Biochemist: The target is the C_GCAxxG_C_C family protein from Eggerthella.

Target sequence: MGDKAKEAVRLYAKGCTCAQSVLVPFADELGLDEDAALKLAEGYGGGFAATQEMCGAMVSATAIVSHRYSTGVPGDLEGRAVVFGKVRAALGEFEQKYHGVTCFDVLKGERPVPFKCAEKVKDAALIVEKMQKESDAATA

Starting binder sequence: QTLDEYFEEAISLAEDSDEKDFRGDVIRTIIDLARNSDVSDEAKEEVRELFKKAVKVMVKLEDDDDDVDLLVELMDILADILEILRKNQ

Predicted complex (target, then binder):
Amino acid sequence: MGDKAKEAVRLYAKGCTCAQSVLVPFADELGLDEDAALKLAEGYGGGFAATQEMCGAMVSATAIVSHRYSTGVPGDLEGRAVVFGKVRAALGEFEQKYHGVTCFDVLKGERPVPFKCAEKVKDAALIVEKMQKESDAATA
Amino acid sequence: QTLDEYFEEAISLAEDSDEKDFRGDVIRTIIDLARNSDVSDEAKEEVRELFKKAVKVMVKLEDDDDDVDLLVELMDILADILEILRKNQ
């Protein structure tokens, strides 16, 4: 298991939201200190403030993938296609295991309880780490 | 062992951990909820069996506190307990 996924699981055990747990281990890469990453990510927990919309762990995974692979140039359609392709691959991998990408679907319509998504937090961080490791190897 | 005895052992083990700030508070809260819940005997037995499993995982974590897969397993068990208690309130 990679270092980011281990950190994400430990953060979740300490009371971080699923979104905070996935984002914070990547804070340095994002140019954020820990406090800033915690504040930025908190509201996406429970699929956007417990409304059970998009999975908060995968929102954070998406933010990390976007930051790593975006050109940052508005209107760069080729660059956007690369980012969208990578996000879709990450969502596809998550959906294969959990049969959905919303908090509602992942929890099969049940409201969340504390600690329910420990494995989802782990897997979201692993998906990002694997993607980054593979892309780094391809450019070495 | 009674449900209360399993809960007390779980609290003691969680409080001995270096990462125990969440574990101690959460375990105590779950035990208080279980003690004060008007749950069926079937639900109490299910919670008892899950706490038995949780204690075994916590013992393993004392020996290998870097094993985050054990931590995920513990959190999954605690979440299962909370779901039973919530559904039976």

Structural biologist: All structures and binding effects here are computed; none of these binders has been made or measured.

Biochemist: The first step combines D66S and M75I. Binder D66 forms salt bridges with target K6 and R10, while M75, on helix 4, contacts target Y12, A13, F115 and A118. What happens?

Structural biologist: The pair is expected to reduce affinity sharply, so the parent stays. Serine loses the salt bridges, and isoleucine no longer reaches Y12. Either loss could matter.

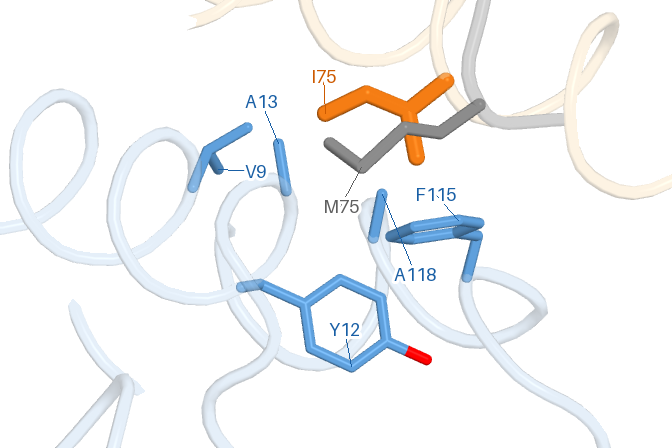
M75I beside target V9, Y12, A13, F115 and A118, with the old side chain gray, the new one orange and target residues blue. Throughout, dashed lines are the polar contacts of just the one model drawn; the text follows the consensus of the predictions, so the two can differ.

Biochemist: What about D66S with V68L? The valine sits against target M1, K6, V9 and R10.

Structural biologist: This is predicted to destabilize the complex greatly and is dropped. The salt bridges go again, and the longer leucine trades M1 and R10 for target A5 and K122. Neither mutation can be singled out.

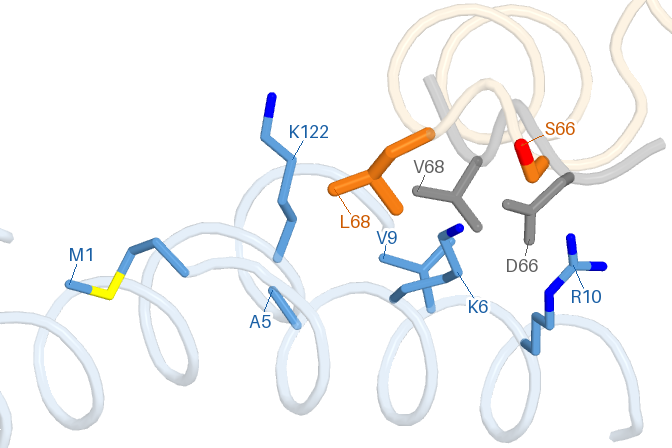
V68L and D66S with target M1, A5, K6, V9, R10 and K122.

Biochemist: Next come V72I and E83T on helix 4. V72 touches target V9, A118 and E119; E83 touches target V113 and pairs with K116.

Structural biologist: They are expected to enhance affinity, and both enter the parent. I72 keeps V9 and A118, while T83 gives up the salt bridge. Binder F22 shifts toward target G15 and P114. Isoleucine may fill its hydrophobic site better, though the credit is shared.

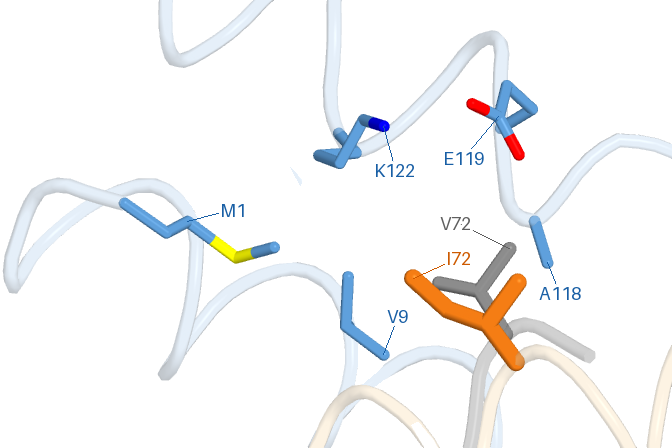
V72I with target M1, V9, A118, E119 and K122.

Biochemist: And K20Y with M75V? Binder K20 has no stable contact, whereas M75 reaches target Y12, A13, F115 and A118.

Structural biologist: Affinity is expected to fall steeply, so neither is kept. Y20 finds no partner, and V75 loses Y12 and A118. Valine is probably too short to span that patch.

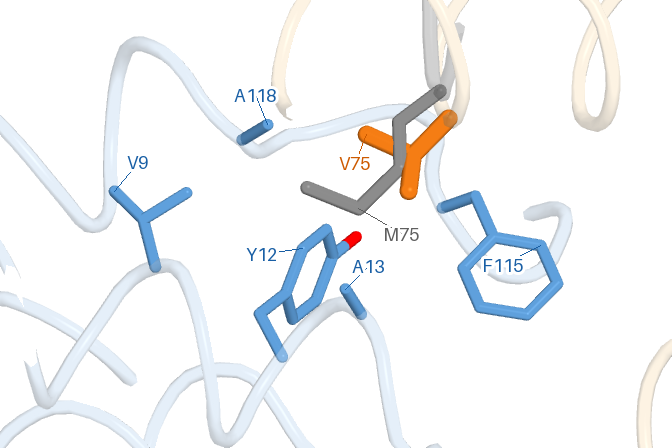
M75V with target V9, Y12, A13, F115 and A118.

Biochemist: L74A changes a helix 4 residue with no lasting target contact. Does it matter?

Structural biologist: It is predicted to destabilize the complex and is discarded. Alanine makes no contact either, but binder F22 loses target K14, G15 and P114. The leucine may help position the helices in this parent.

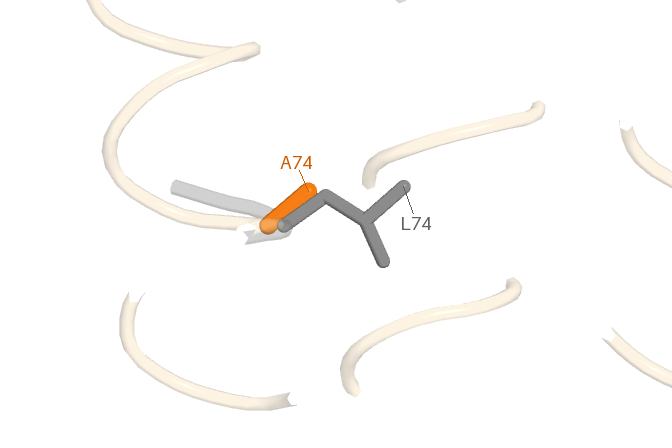
L74A, with no target residue near enough to draw.

Biochemist: F51M, on helix 3, also lies off the interface. How does it fare?

Structural biologist: It is predicted to stabilize the complex and joins the parent. M51 stays off the target, and binder R86 loses contacts with target R111 and P112, so the contacts don't explain the gain.

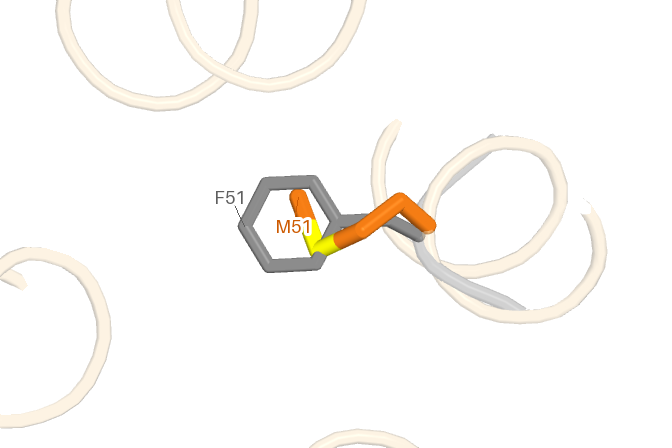
F51M, with no target residue close enough to show.

Biochemist: Now F7I and F22G. Binder F7 has no regular partner, while F22, on helix 2, covers target K14, G15, P114 and F115.

Structural biologist: Together they are expected to reduce affinity, and the parent stands. I7 makes no contact, and G22 only grazes the patch. Losing the ring is a plausible cause, and glycine can also loosen a helix.

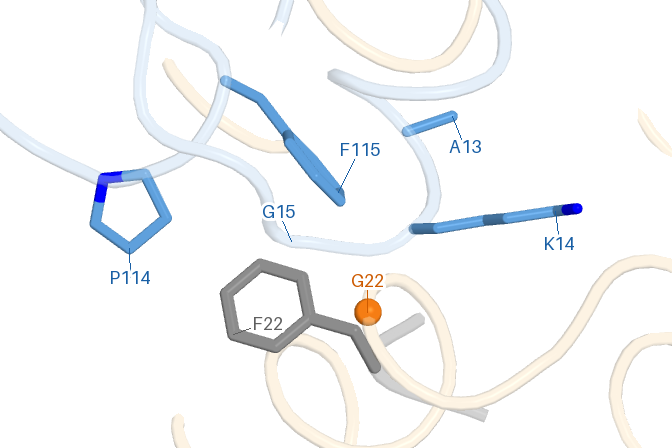
F22G with target A13, K14, G15, P114 and F115.

Biochemist: What of S12K and D21R, on helices 1 and 2? Neither original residue holds on to the target.

Structural biologist: The prediction is a more stable complex, so both are carried forward. Neither new side chain makes a lasting contact, but binder E19 gains a salt bridge with target K14, R23 meets target F115, and I72 reaches target K122. The effect seems indirect.

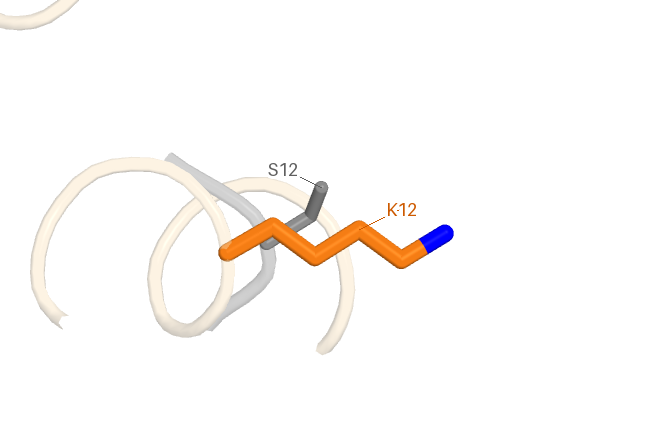
S12K, with no target residue within drawing range.

Biochemist: Then R23W and M75R. R23 rests against target F115, and M75 still spans Y12, A13, F115 and A118.

Structural biologist: A large reduction in affinity is expected, and both are dropped. The binder cannot be placed reliably, so its new contacts are unknown. Putting a charge into the nonpolar site of M75 may be costly, but the bulky tryptophan could contribute.

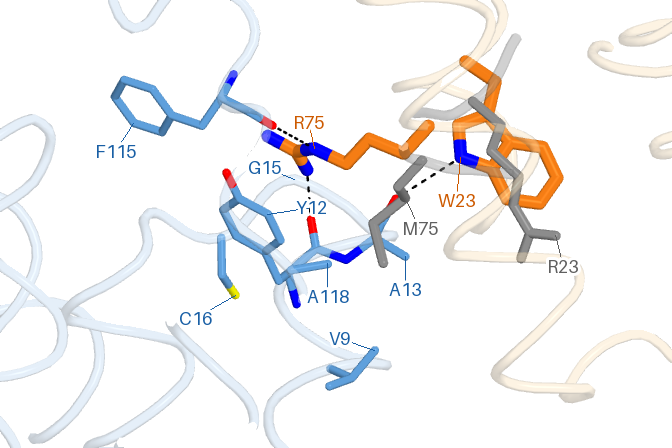
M75R and R23W with target V9, Y12, A13, G15, C16, F115 and A118.

Biochemist: E19T and K87L replace binder residues that form salt bridges with target K14 and E110, respectively. The result?

Structural biologist: Predicted affinity is essentially unchanged, and the parent remains. T19 only brushes K14, and L87 leaves E110. These peripheral charge pairs probably add little, as is common where water competes.

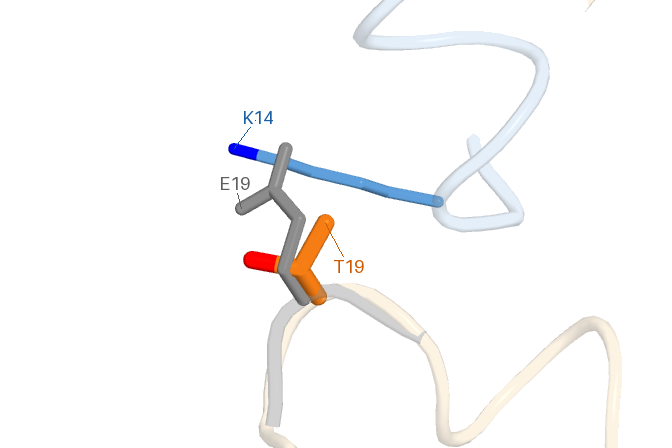
E19T with target K14.

Biochemist: What about E19F with L71V? E19 pairs with target K14, and L71, on helix 4, touches target R10.

Structural biologist: They are predicted to destabilize the complex severely and are not kept. F19 lies against K14 without the salt bridge, and V71 scarcely reaches target V9 and A13. E19T loses that bridge too, so its loss alone seems insufficient.

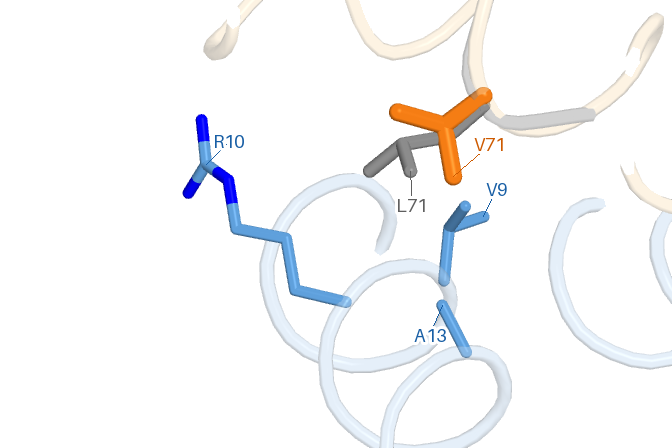
L71V with target V9, R10 and A13.

Biochemist: A79F changes the helix 4 alanine facing target F115 and K116. What follows?

Structural biologist: This single mutation is expected to reduce affinity greatly, so alanine stays. The ring adds target V113, but binder L82 loses that contact, R23 loses F115, and the E19 salt bridge breaks. The space probably suits a small side chain, with a ring displacing its neighbors.

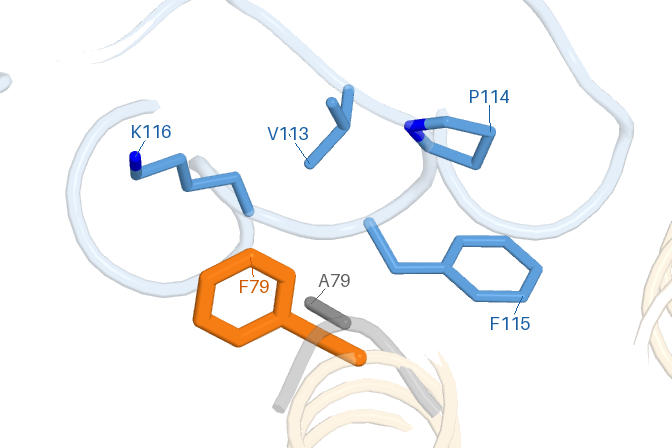
A79F with target V113, P114, F115 and K116.

Biochemist: Next, F22Y with L74A. F22 covers target K14, G15, P114 and F115, while L74 has no direct partner.

Structural biologist: The complex is predicted to be about as stable as before, and the parent is retained. Tyrosine keeps all but P114, and binder L71 gains target V9 and A13. A74 stays off the target; its earlier cost apparently depends on the surrounding sequence.

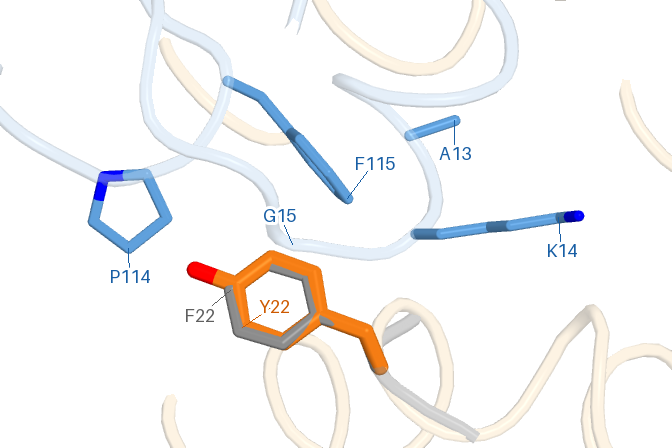
F22Y with target A13, K14, G15, P114 and F115.

Biochemist: And F22Y, at that same patch, with D66T? In this parent, D66 forms a salt bridge with target R10.

Structural biologist: No real change in affinity is expected, so neither is adopted. Y22 again covers K14, G15 and F115, and T66 hydrogen-bonds to R10 through its own backbone. The loop's negative charge seems dispensable here.

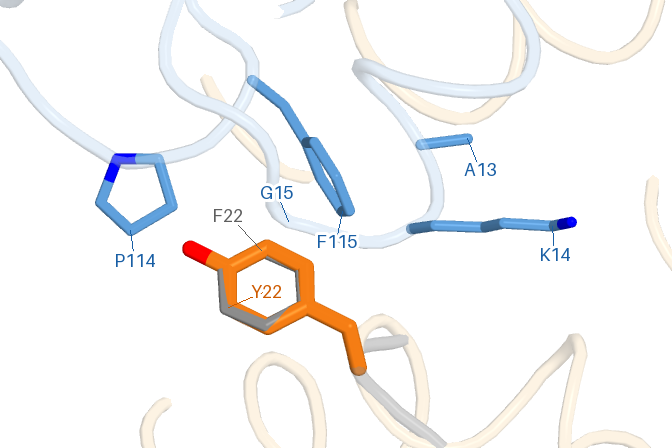
F22Y shown against target A13, K14, G15, P114 and F115.

Biochemist: How about F22M and M75R? Both original residues touch target F115, with F22 also on K14, G15 and P114, and M75 on Y12, A13 and A118.

Structural biologist: Strong destabilization of the complex is predicted, and the pair is dropped. The binder shifts, M22 hardly touches K14 and G15, and R75 hydrogen-bonds to the backbone of target Y12 and C16. Both lose F115, as do binder R23 and V26. The new hydrogen bonds seemingly cannot replace that hydrophobic cluster.

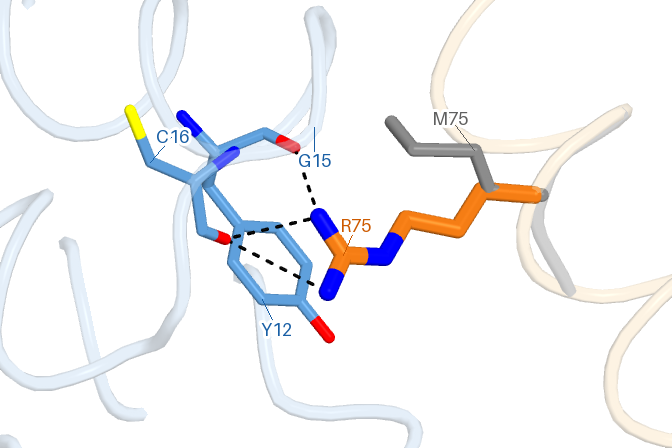
M75R with target Y12, G15 and C16, the old binder overlaid on the new pose.

Biochemist: L78I alters another helix 4 neighbor of target F115. What does it do?

Structural biologist: It leaves predicted affinity about level, and the parent keeps leucine. Isoleucine still contacts F115, suggesting that either hydrophobic shape fits.

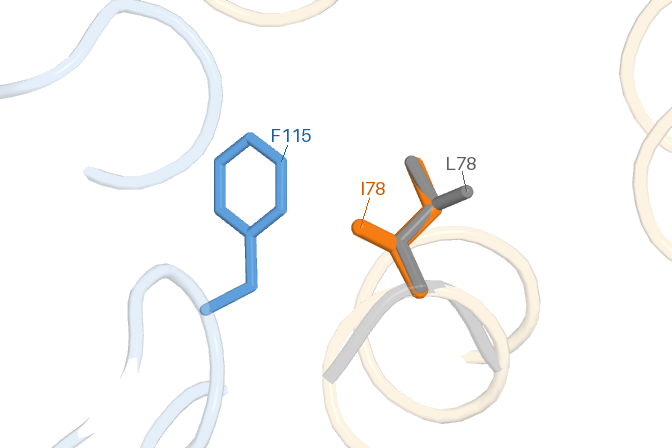
L78I with target F115.

Biochemist: Now R23I with L71V, where the parent touches target F115 and R10, respectively?

Structural biologist: Predicted stability hardly moves, so the parent stays. I23 keeps F115, and V71 moves to target V9. Since valine is tolerated here, E19F looks more suspect in the earlier pairing, although R23I could be compensating.

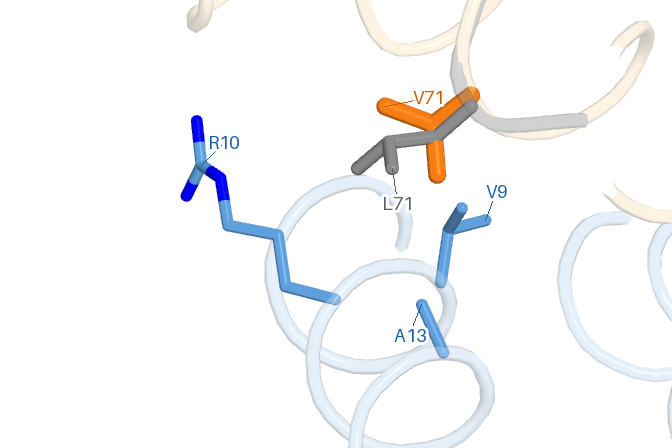
L71V shown against target V9, R10 and A13.

Biochemist: And D66Q with M75F? D66 pairs with target R10, and M75 contacts Y12, A13, F115 and A118.

Structural biologist: Expected affinity drops markedly, and neither is kept. Q66 hydrogen-bonds to R10, while F75 keeps A13, F115 and A118 but misses Y12. A rigid ring may fit less well than flexible methionine, though glutamine's share is unknown.

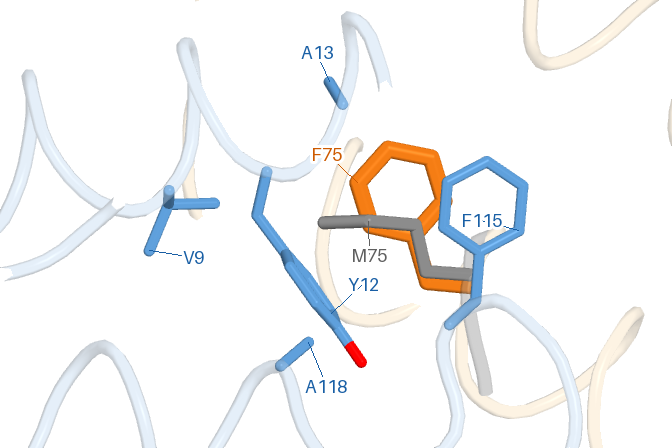
M75F with target V9, Y12, A13, F115 and A118.

Biochemist: Which design comes out best overall?

Structural biologist: The parent carrying S12K, D21R, F51M, V72I and E83T. It is expected to enhance affinity greatly over the start, and its interface is predicted with confidence.

Final binder sequence: QTLDEYFEEAIKLAEDSDEKRFRGDVIRTIIDLARNSDVSDEAKEEVRELMKKAVKVMVKLEDDDDDVDLLIELMDILADILTILRKNQ

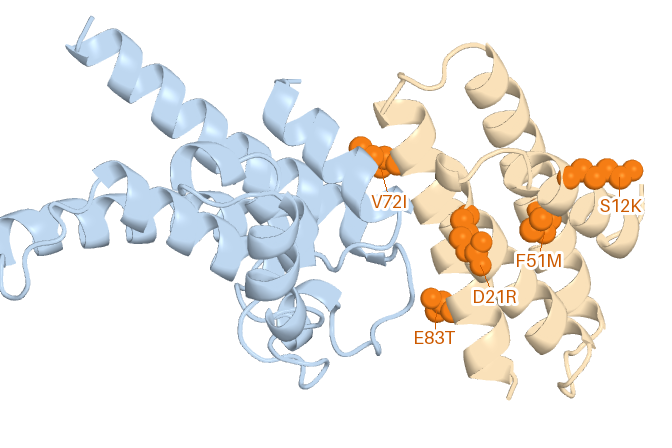
The final complex, with the target pale blue, the binder pale orange and side chains that differ from the start as orange spheres.

Biochemist: So what does this target want from a binder?

Structural biologist: The predictions favor hydrophobic coverage of target F115 and the neighboring V9, Y12, A13 and A118. Binder helix 4 supplies most of it through V68, I72, M75, L78, A79 and L82, joined by F22, R23 and V26 on helix 2.

They favor long, flexible, uncharged methionine at binder position 75: every replacement comes with a large predicted loss, though always alongside another mutation. Position 79 appears to need a small side chain, and position 22 an aromatic one, either phenylalanine or tyrosine. Position 78 accepts leucine or isoleucine. The loop at 66 accommodates aspartate or threonine beside target R10, and the peripheral salt bridges from 19, 83 and 87 seem optional.

The predictions argue against bulk at 79, charge or shortening at 75, and removing the ring at 22, with more tentative warnings about phenylalanine at 19 and serine or glutamine at 66. Residues off the interface, such as 51 and 74, also deserve attention, because they can shift predicted affinity without touching the target.